# Sequence edits to a minibinder against Shimia TagF

The target was the type VI secretion system-associated protein TagF from Shimia.

Target sequence: MVSDHAPAYQETTGFFGKVPGAGDFVARGLSPGVRGVLDRFLTTKLGQAAHQPERWPKGGIRAAITGPSGPLLLCVVPSLDAHKRAFPVAACVALNKADQTAADAWAEAVIDPLWHEDQVEALYEALRTAPKPASSETPISVPTLWQDQTAPQDPDQAIRELF

Starting binder sequence: SESVAERIRRKARESASRNGIDFDRLEAALDGDDPDDPRVRRARRIIRMGKRILLFGISPDRAFAAIKRDLDELV

The two are predicted to dock like this:
Amino acid sequence: MVSDHAPAYQETTGFFGKVPGAGDFVARGLSPGVRGVLDRFLTTKLGQAAHQPERWPKGGIRAAITGPSGPLLLCVVPSLDAHKRAFPVAACVALNKADQTAADAWAEAVIDPLWHEDQVEALYEALRTAPKPASSETPISVPTLWQDQTAPQDPDQAIRELF
Amino acid sequence: SESVAERIRRKARESASRNGIDFDRLEAALDGDDPDDPRVRRARRIIRMGKRILLFGISPDRAFAAIKRDLDELV
């Protein structure tokens, strides 16, 4: 049996969203079904907030959400495409039963490329090397959303408080 | 001696008095520092956020106002 050939669910960091160097939506390094989940989440929760980049927390918006084969951990910043159409970009990895400390450590590894890598492949290369979050006995609840130095909250409540 | 945050604020004032705040010059003000210094790395991150905000068509003054508190907290 070659069971170790099956790709692990979102074990390495990928992304979806808009990147200034691309003309339309971009996805890299995402397990099956994950792009669709990210698109729906960003569109319904954070798409309008991307038009207020100056209000966005500097450590990004961090979230744990349900994914097609298990929980996902996100770090999200405002972005736009080459045509100046605003929409966020989100780094994504499997939650891996992380608590907030482990999730925030991962977010610190991805936040710089998310803010300033304008080219698609440079962004992906930077993100894919981020260590996956460590497991914990007390993982973050799903769904939840928070920013650096705040406690996890209900996503709708957290977004109303930010914007 | 002048902190990283104080230097960036000074450079912003100098830019504003001439042609408006110039984020490329703000980032360049860090080129003489140790790039591995945590404060320098954090200052560069904050300035680069301002550059992303500028891409949305927000004025340089508003983009700088959006990052000013984070710069002040470096010290």

All structures and changes in binding described here were computed predictions, not measurements.

1. Scoring of L55->H placed its predicted binding below that of the starting design, which remained the template, the best design so far. L55, in binder helix 3, had rested against target P20 and L80, whereas histidine reached only L80. The more polar ring probably covered this nonpolar patch less well.

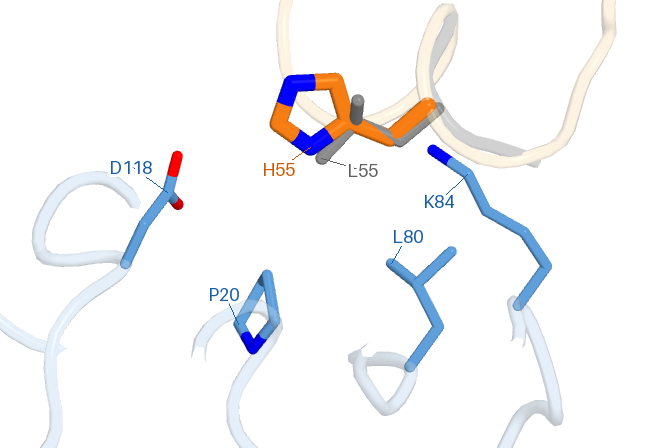
L55->H beside target P20, L80, K84 and D118, with the old side chain gray, the new one orange and target residues blue. These views use one predicted model apiece and draw its polar contacts as dashes; the text follows the consensus of the predictions, so the two can differ.

2. Together, M49->N, I58->Y, A66->G and I67->Y rendered the binder far less potent than the template in the prediction. Binder M49 had touched target K58 and W115, binder I58 target P53, and binder A66 target E54, while binder I67 had no steady partner. The candidate could not be placed reliably on the target, and no single edit could be blamed.

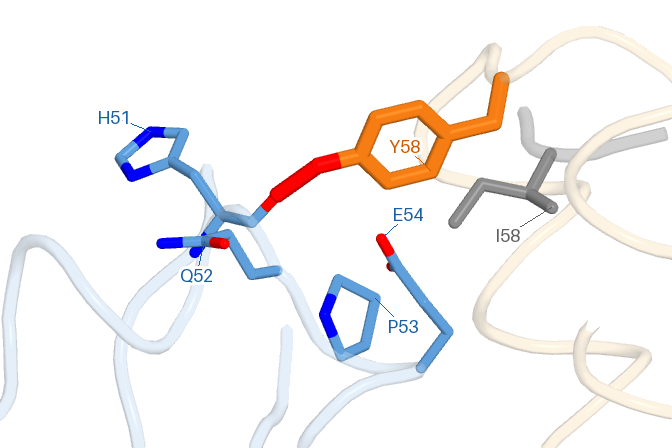
I58->Y with target H51, Q52, P53 and E54.

3. Against the template, F56->G with R62->N was predicted to leave a much poorer binder. F56, in binder helix 3, had nestled among target P53, P78, S79, L80 and A86, and R62, in binder helix 4, had formed a salt bridge with target E54. No dependable binding geometry emerged. Glycine cannot fill the space of an aromatic ring, a likely cause, although the lost charge may have contributed.

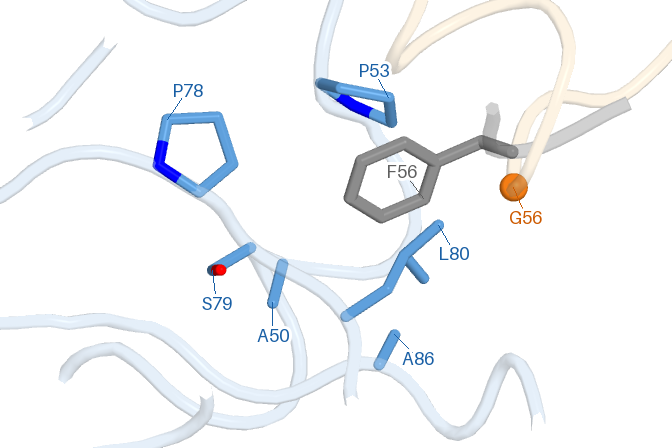
F56->G among target P53, P78, S79, L80 and A86.

4. The computed ranking put I58->K above the template, and the edit was carried forward. Isoleucine in this binder loop had packed against target P53, while lysine only grazed target P53 and E54. Such light contacts did not readily explain the gain, though attraction between lysine and the glutamate was plausible.

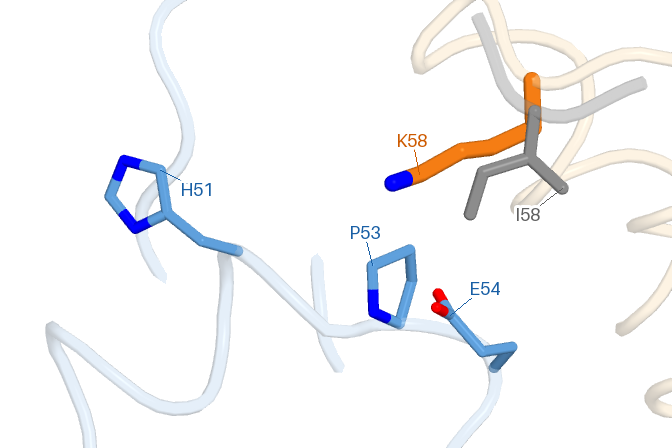
Binder edit I58->K near target H51, P53 and E54.

5. I53->F made the modelled binder far less potent than the new template. Phenylalanine, in binder helix 3, met the same target residues as isoleucine, P53 and E54, but neighbouring binder R52 lost its hydrogen bonds to the backbone of target P78 and L114. In these surroundings, the larger ring seemed to unseat the arginine without finding new partners.

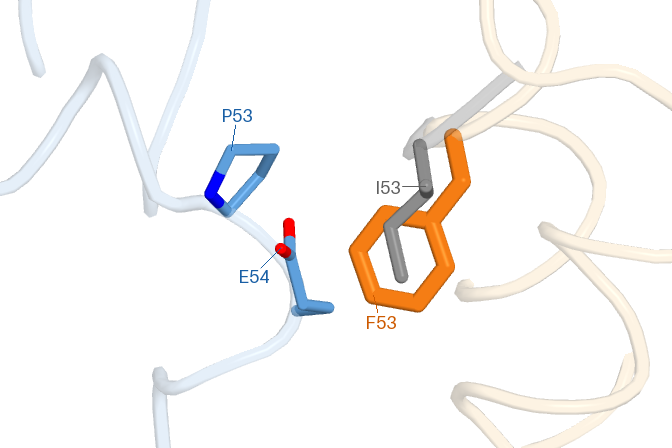
I53->F against target P53 and E54.

6. Relative to the template, R52->K with I53->F was predicted to give a much weaker binder. Binder K52 hydrogen-bonded to the backbone of target P78 and L114 but lacked arginine's backbone bond to target W115 and salt bridge to target D118. Binder F53 again met target P53 and E54, while binder I46, A66 and D70 lost their packing. Since I53->F had fared as badly alone, lysine was not necessarily responsible.

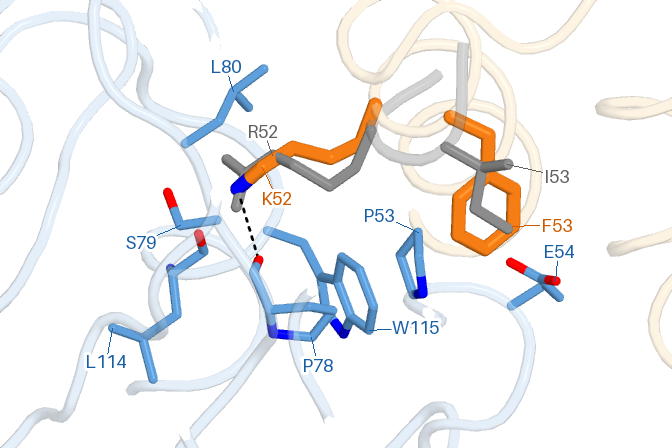
R52->K and I53->F with target P53, E54, P78, L114 and W115.

7. Scoring of S17->A with M49->A placed predicted binding above the template's, and both edits were kept. Position 17, in binder helix 1, had no steady target contact before or after. In helix 3, binder A49 retained methionine's contacts with target K58 and W115, and binder A66 gained a backbone hydrogen bond to target K58. The smaller side chain may have let the binder settle closer, although neither edit was tested alone.

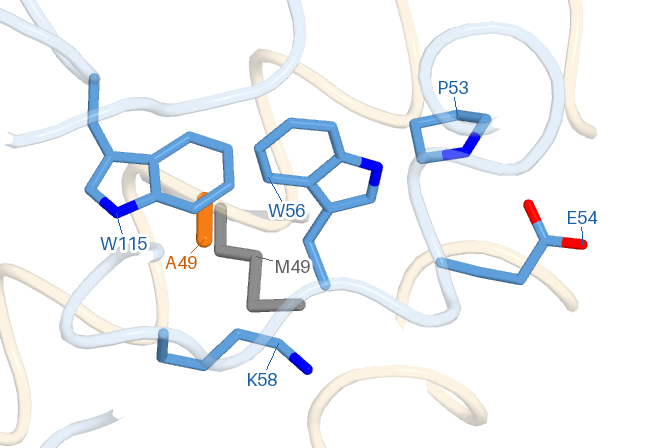
M49->A beside target E54, K58 and W115.

8. In combination, binder edits L46 for I46 (I46->L), I53->F, K58->I and R69->A raised predicted potency over the template, and all were carried forward. Binder F53 now reached target K58 and W115 as well as P53 and E54. The earlier M49->A edit, a helical turn away, may have made room for the ring, but the accompanying edits could also have mattered. Binder position 58 exchanged a salt bridge with target E54, seen in the latest template, for packing against target P53 and E54. Binder L46 still touched target K58, against which binder A49 and D70 no longer packed, and binder position 69 remained without a steady partner.

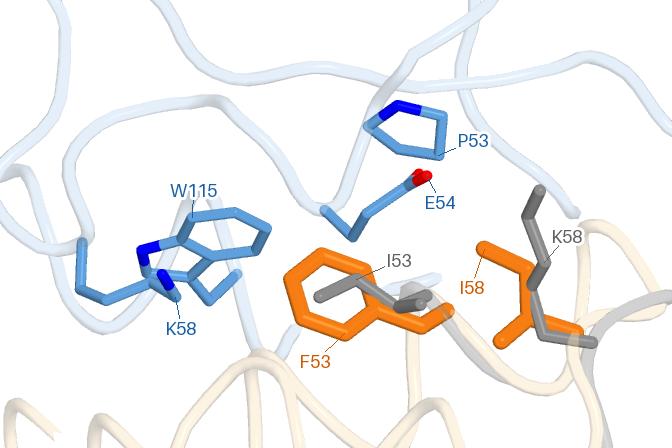
Binder edits I53->F and K58->I with target P53, E54, K58 and W115.

9. Against this template, P38->D, L46->I, A49->V and D70->E were predicted to leave a poorer binder. Binder I46 lost contact with target K58, while binder V49 and E70 packed against it, the latter without aspartate's salt bridge. Binder R48 lost its hydrogen bond to target H116, and binder A66 its packing against target E54. Binder position 38 had no steady contact either way. Added bulk at 49 or 70 may have shifted the helices.

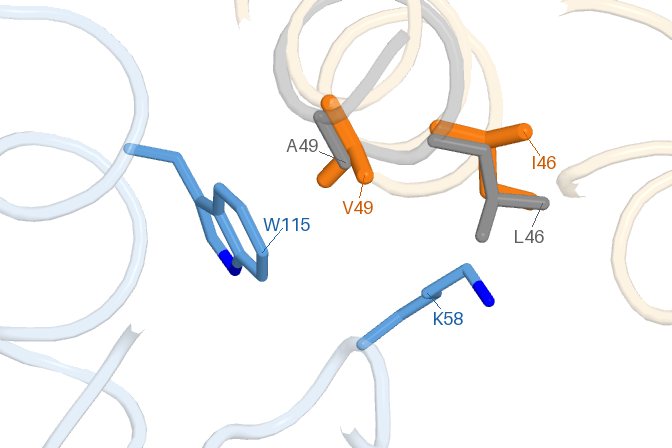
A49->V and L46->I near target K58 and W115.

10. The computed ranking put R52->T with L55->Q about level with the template, which was retained. Of arginine's extensive network, binder T52 kept only the packing and backbone hydrogen bond with target W115. Binder Q55 gave up leucine's contacts with target P20, L80 and K84 but hydrogen-bonded to target D118, formerly arginine's partner. That bond may have compensated, although the contacts did not fully explain the tolerance.

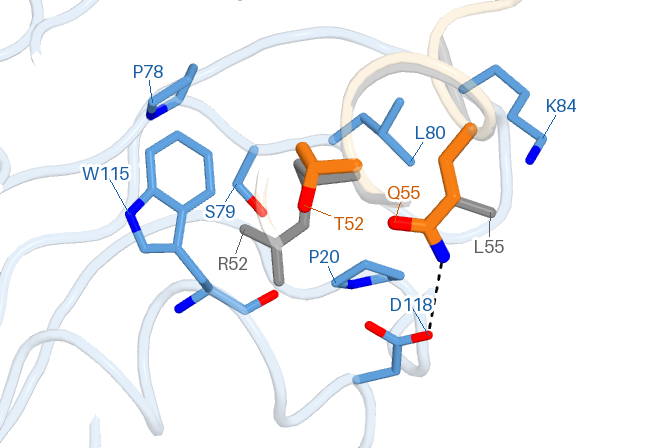
R52->T and L55->Q with target P20, L80, K84, W115 and D118.

11. L46->M, R48->I, F53->Y and D70->L were expected to render the binder far less potent than the template. The candidate had no reliable placement, so its contacts were unknown. Nonpolar replacements could not reproduce the hydrogen bond from binder R48 to target H116 or the salt bridge from binder D70 to target K58. Tyrosine also added a hydroxyl at a well-packed position, and methionine replaced a leucine touching target K58. Any of these could have contributed.

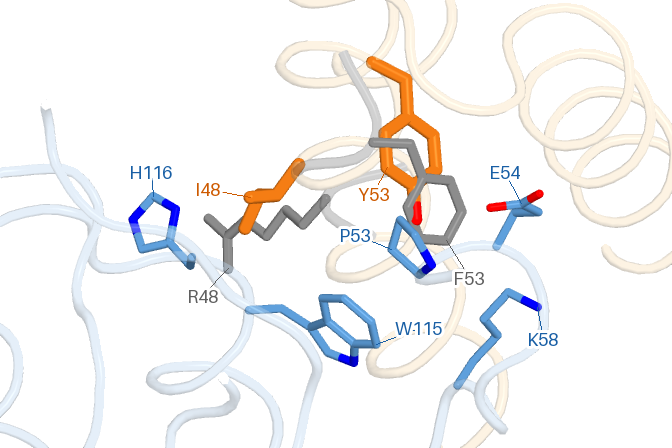
F53->Y and R48->I laid onto the earlier design's pose, with target P53, E54, K58, W115 and H116.

12. Against the template, L46->F with R52->K was predicted to leave binding essentially unchanged, and neither edit was kept. Binder F46 still touched target K58. Binder K52 lost target P20, D118 and the W115 backbone bond, but retained the P78 and L114 backbone bonds and added a hydrogen bond to target S79. Another long, positively charged donor thus appeared able to stand in for arginine.

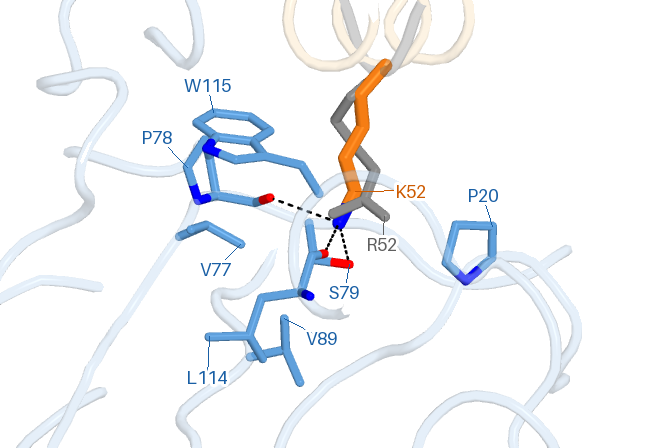
R52->K among target P20, P78, S79, L114 and W115.

13. Scoring of F56->Y with R62->E placed predicted binding roughly level with the template, which stayed in place. Binder Y56 preserved most of the ring's packing and hydrogen-bonded to the backbone of target A50 and S79. Binder E62 lost the salt bridge to target E54, and binder I58 also lost touch with that residue. Either both edits were tolerated or their effects cancelled.

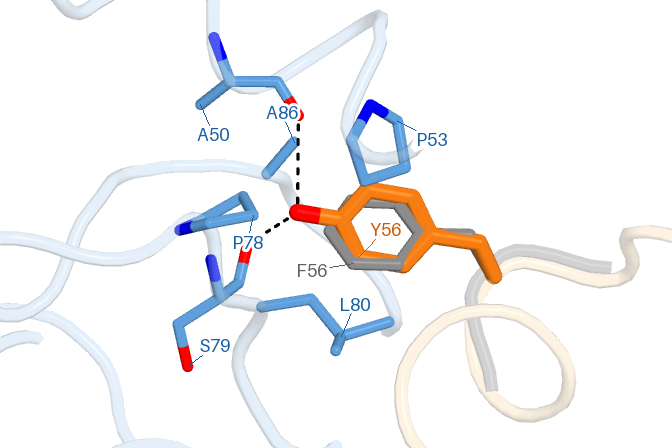
F56->Y among target A50, P53, S79, L80 and A86.

14. R45->Y left the modelled binder about as potent as the template and was not adopted. R45, in binder helix 3, had formed salt bridges with target E108 and D112 and touched I111. Tyrosine instead lay against target K58, G59, I111, D112 and W115. Binder R48 took over the bridge to target D112, while binder D70 lost its bridge to target K58. Broader packing apparently offset the lost charge pairing.

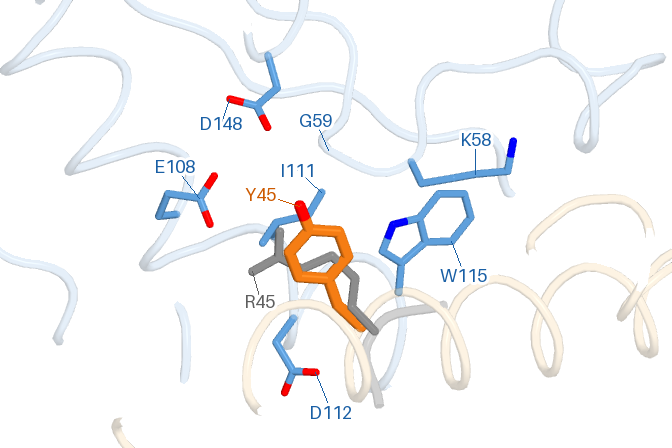
R45->Y with target K58, G59, E108, I111, D112 and W115.

15. Compared with the template, R52->Y was predicted to yield a far poorer binder. Binder R52 had bonded to the backbone of target P78, L114 and W115 and paired with target D118. No trustworthy arrangement of the complex was found with tyrosine. A rigid, uncharged ring probably could neither fit this site nor supply those bonds.

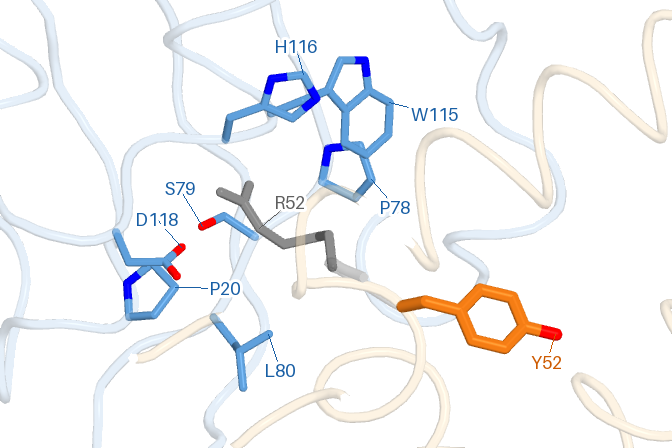
R52->Y beside target P20, P78, W115 and D118.

16. The computed ranking put R62->E with D70->K below the template. These charge reversals in binder helix 4 removed the salt bridges to target E54 and K58, respectively, and binder A66 lost contact with both. Binder R41 gained a bridge to target E108. Because R62->E had been tolerated in candidate 13, and loss of the D70 bridge in candidate 14, repulsion from the new lysine or the combined loss was the likelier cause.

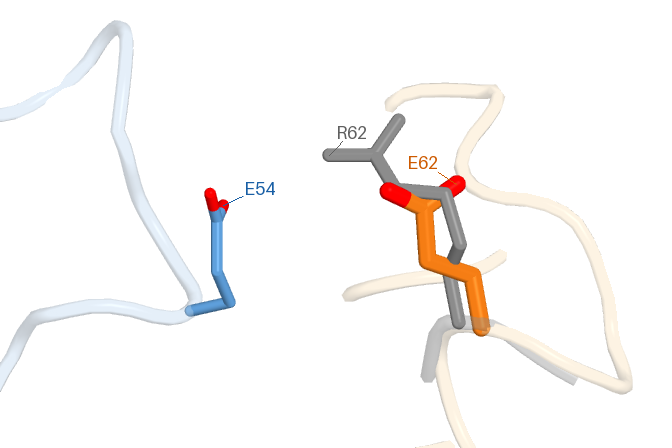
R62->E near target E54.

17. R41->Q with R52->N rendered the binder much less potent than the template in the prediction. Binder R41 had only brushed target E108 and D112, and glutamine made no steady contact. Binder N52 merely rested against target W115, without the backbone bond that even threonine had kept. Binder R48 lost its hydrogen bond to target H116, and binder R45 came near a like charge. The loss of bonding at position 52 seemed the main cause, though it was not isolated.

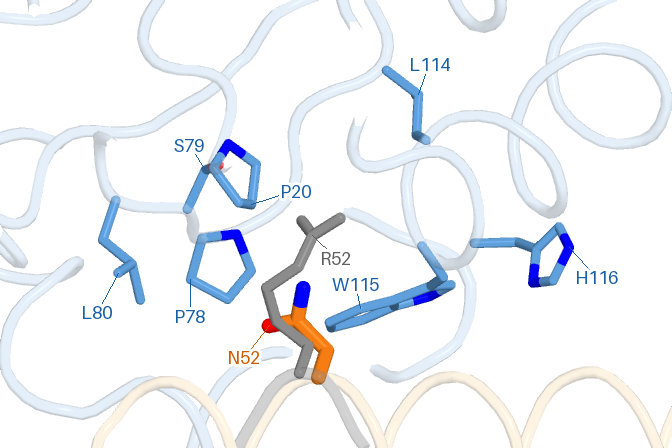
R52->N with target P78, L114, W115 and H116.

18. Against the template, R45->H with A49->L was predicted to leave a much poorer binder. Binder H45 replaced arginine's salt bridges with hydrogen bonds to target D112 and H116, and binder L49 touched target K58 and H116 as well as W115. Binder R52 lost its backbone bonds to target P78 and L114, and binder R48 its bond to target H116. As in candidate 5, a large residue at binder position 49 alongside F53 may have displaced R52.

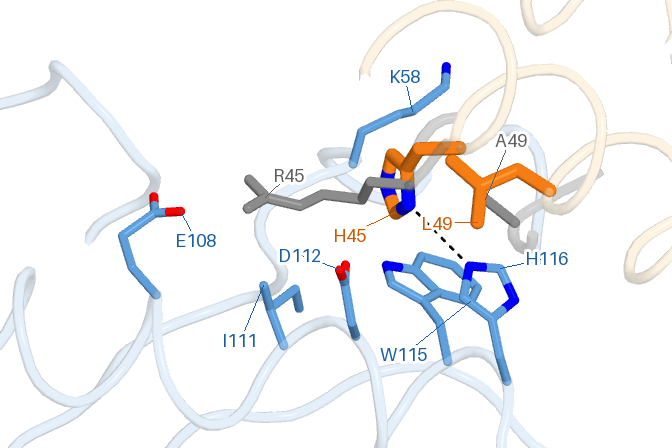
R45->H and A49->L with target K58, E108, D112, W115 and H116.

Candidate 8 was the best design overall, with a confidently modelled interface and far better predicted binding than the start. It carried S17->A, I46->L, M49->A, I53->F and R69->A, with binder position 58 restored to isoleucine.

Final binder sequence: SESVAERIRRKARESAARNGIDFDRLEAALDGDDPDDPRVRRARRLIRAGKRFLLFGISPDRAFAAIKADLDELV

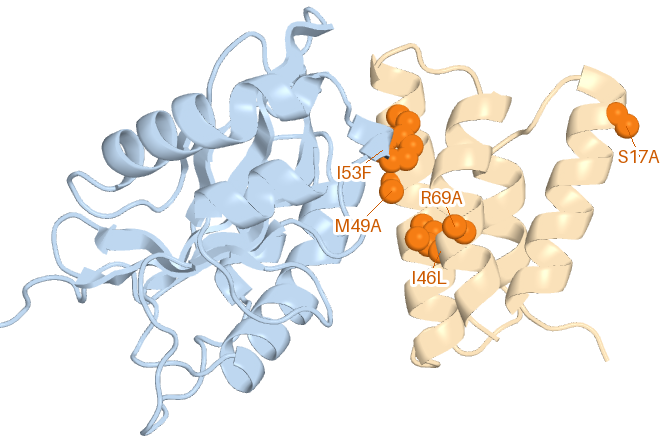
The final complex, with the target pale blue, the binder pale orange and side chains that differ from the start as orange spheres.

The predictions favored an interface carried by binder helix 3. Position 52 suited a long, positively charged hydrogen-bond donor, arginine or apparently lysine, reaching the backbone of target P78 and L114; threonine was tolerated in the company of binder Q55. Position 56 suited an aromatic ring among target P53, S79, L80 and A86, and position 55 favored leucine over histidine beside target P20 and L80. Phenylalanine at binder position 53 was favored only in designs with alanine at 49, next to target W115.

Around this core, the favored design paired binder R45 with target E108 and D112, binder R48 with target H116, binder R62 with target E54, and binder D70 with target K58, although individual salt bridges appeared replaceable. The predictions disfavored tyrosine at binder position 52, as well as combinations that put asparagine there, removed the ring at 56, placed a larger residue at 49 beside F53, or reversed the charges at both 62 and 70.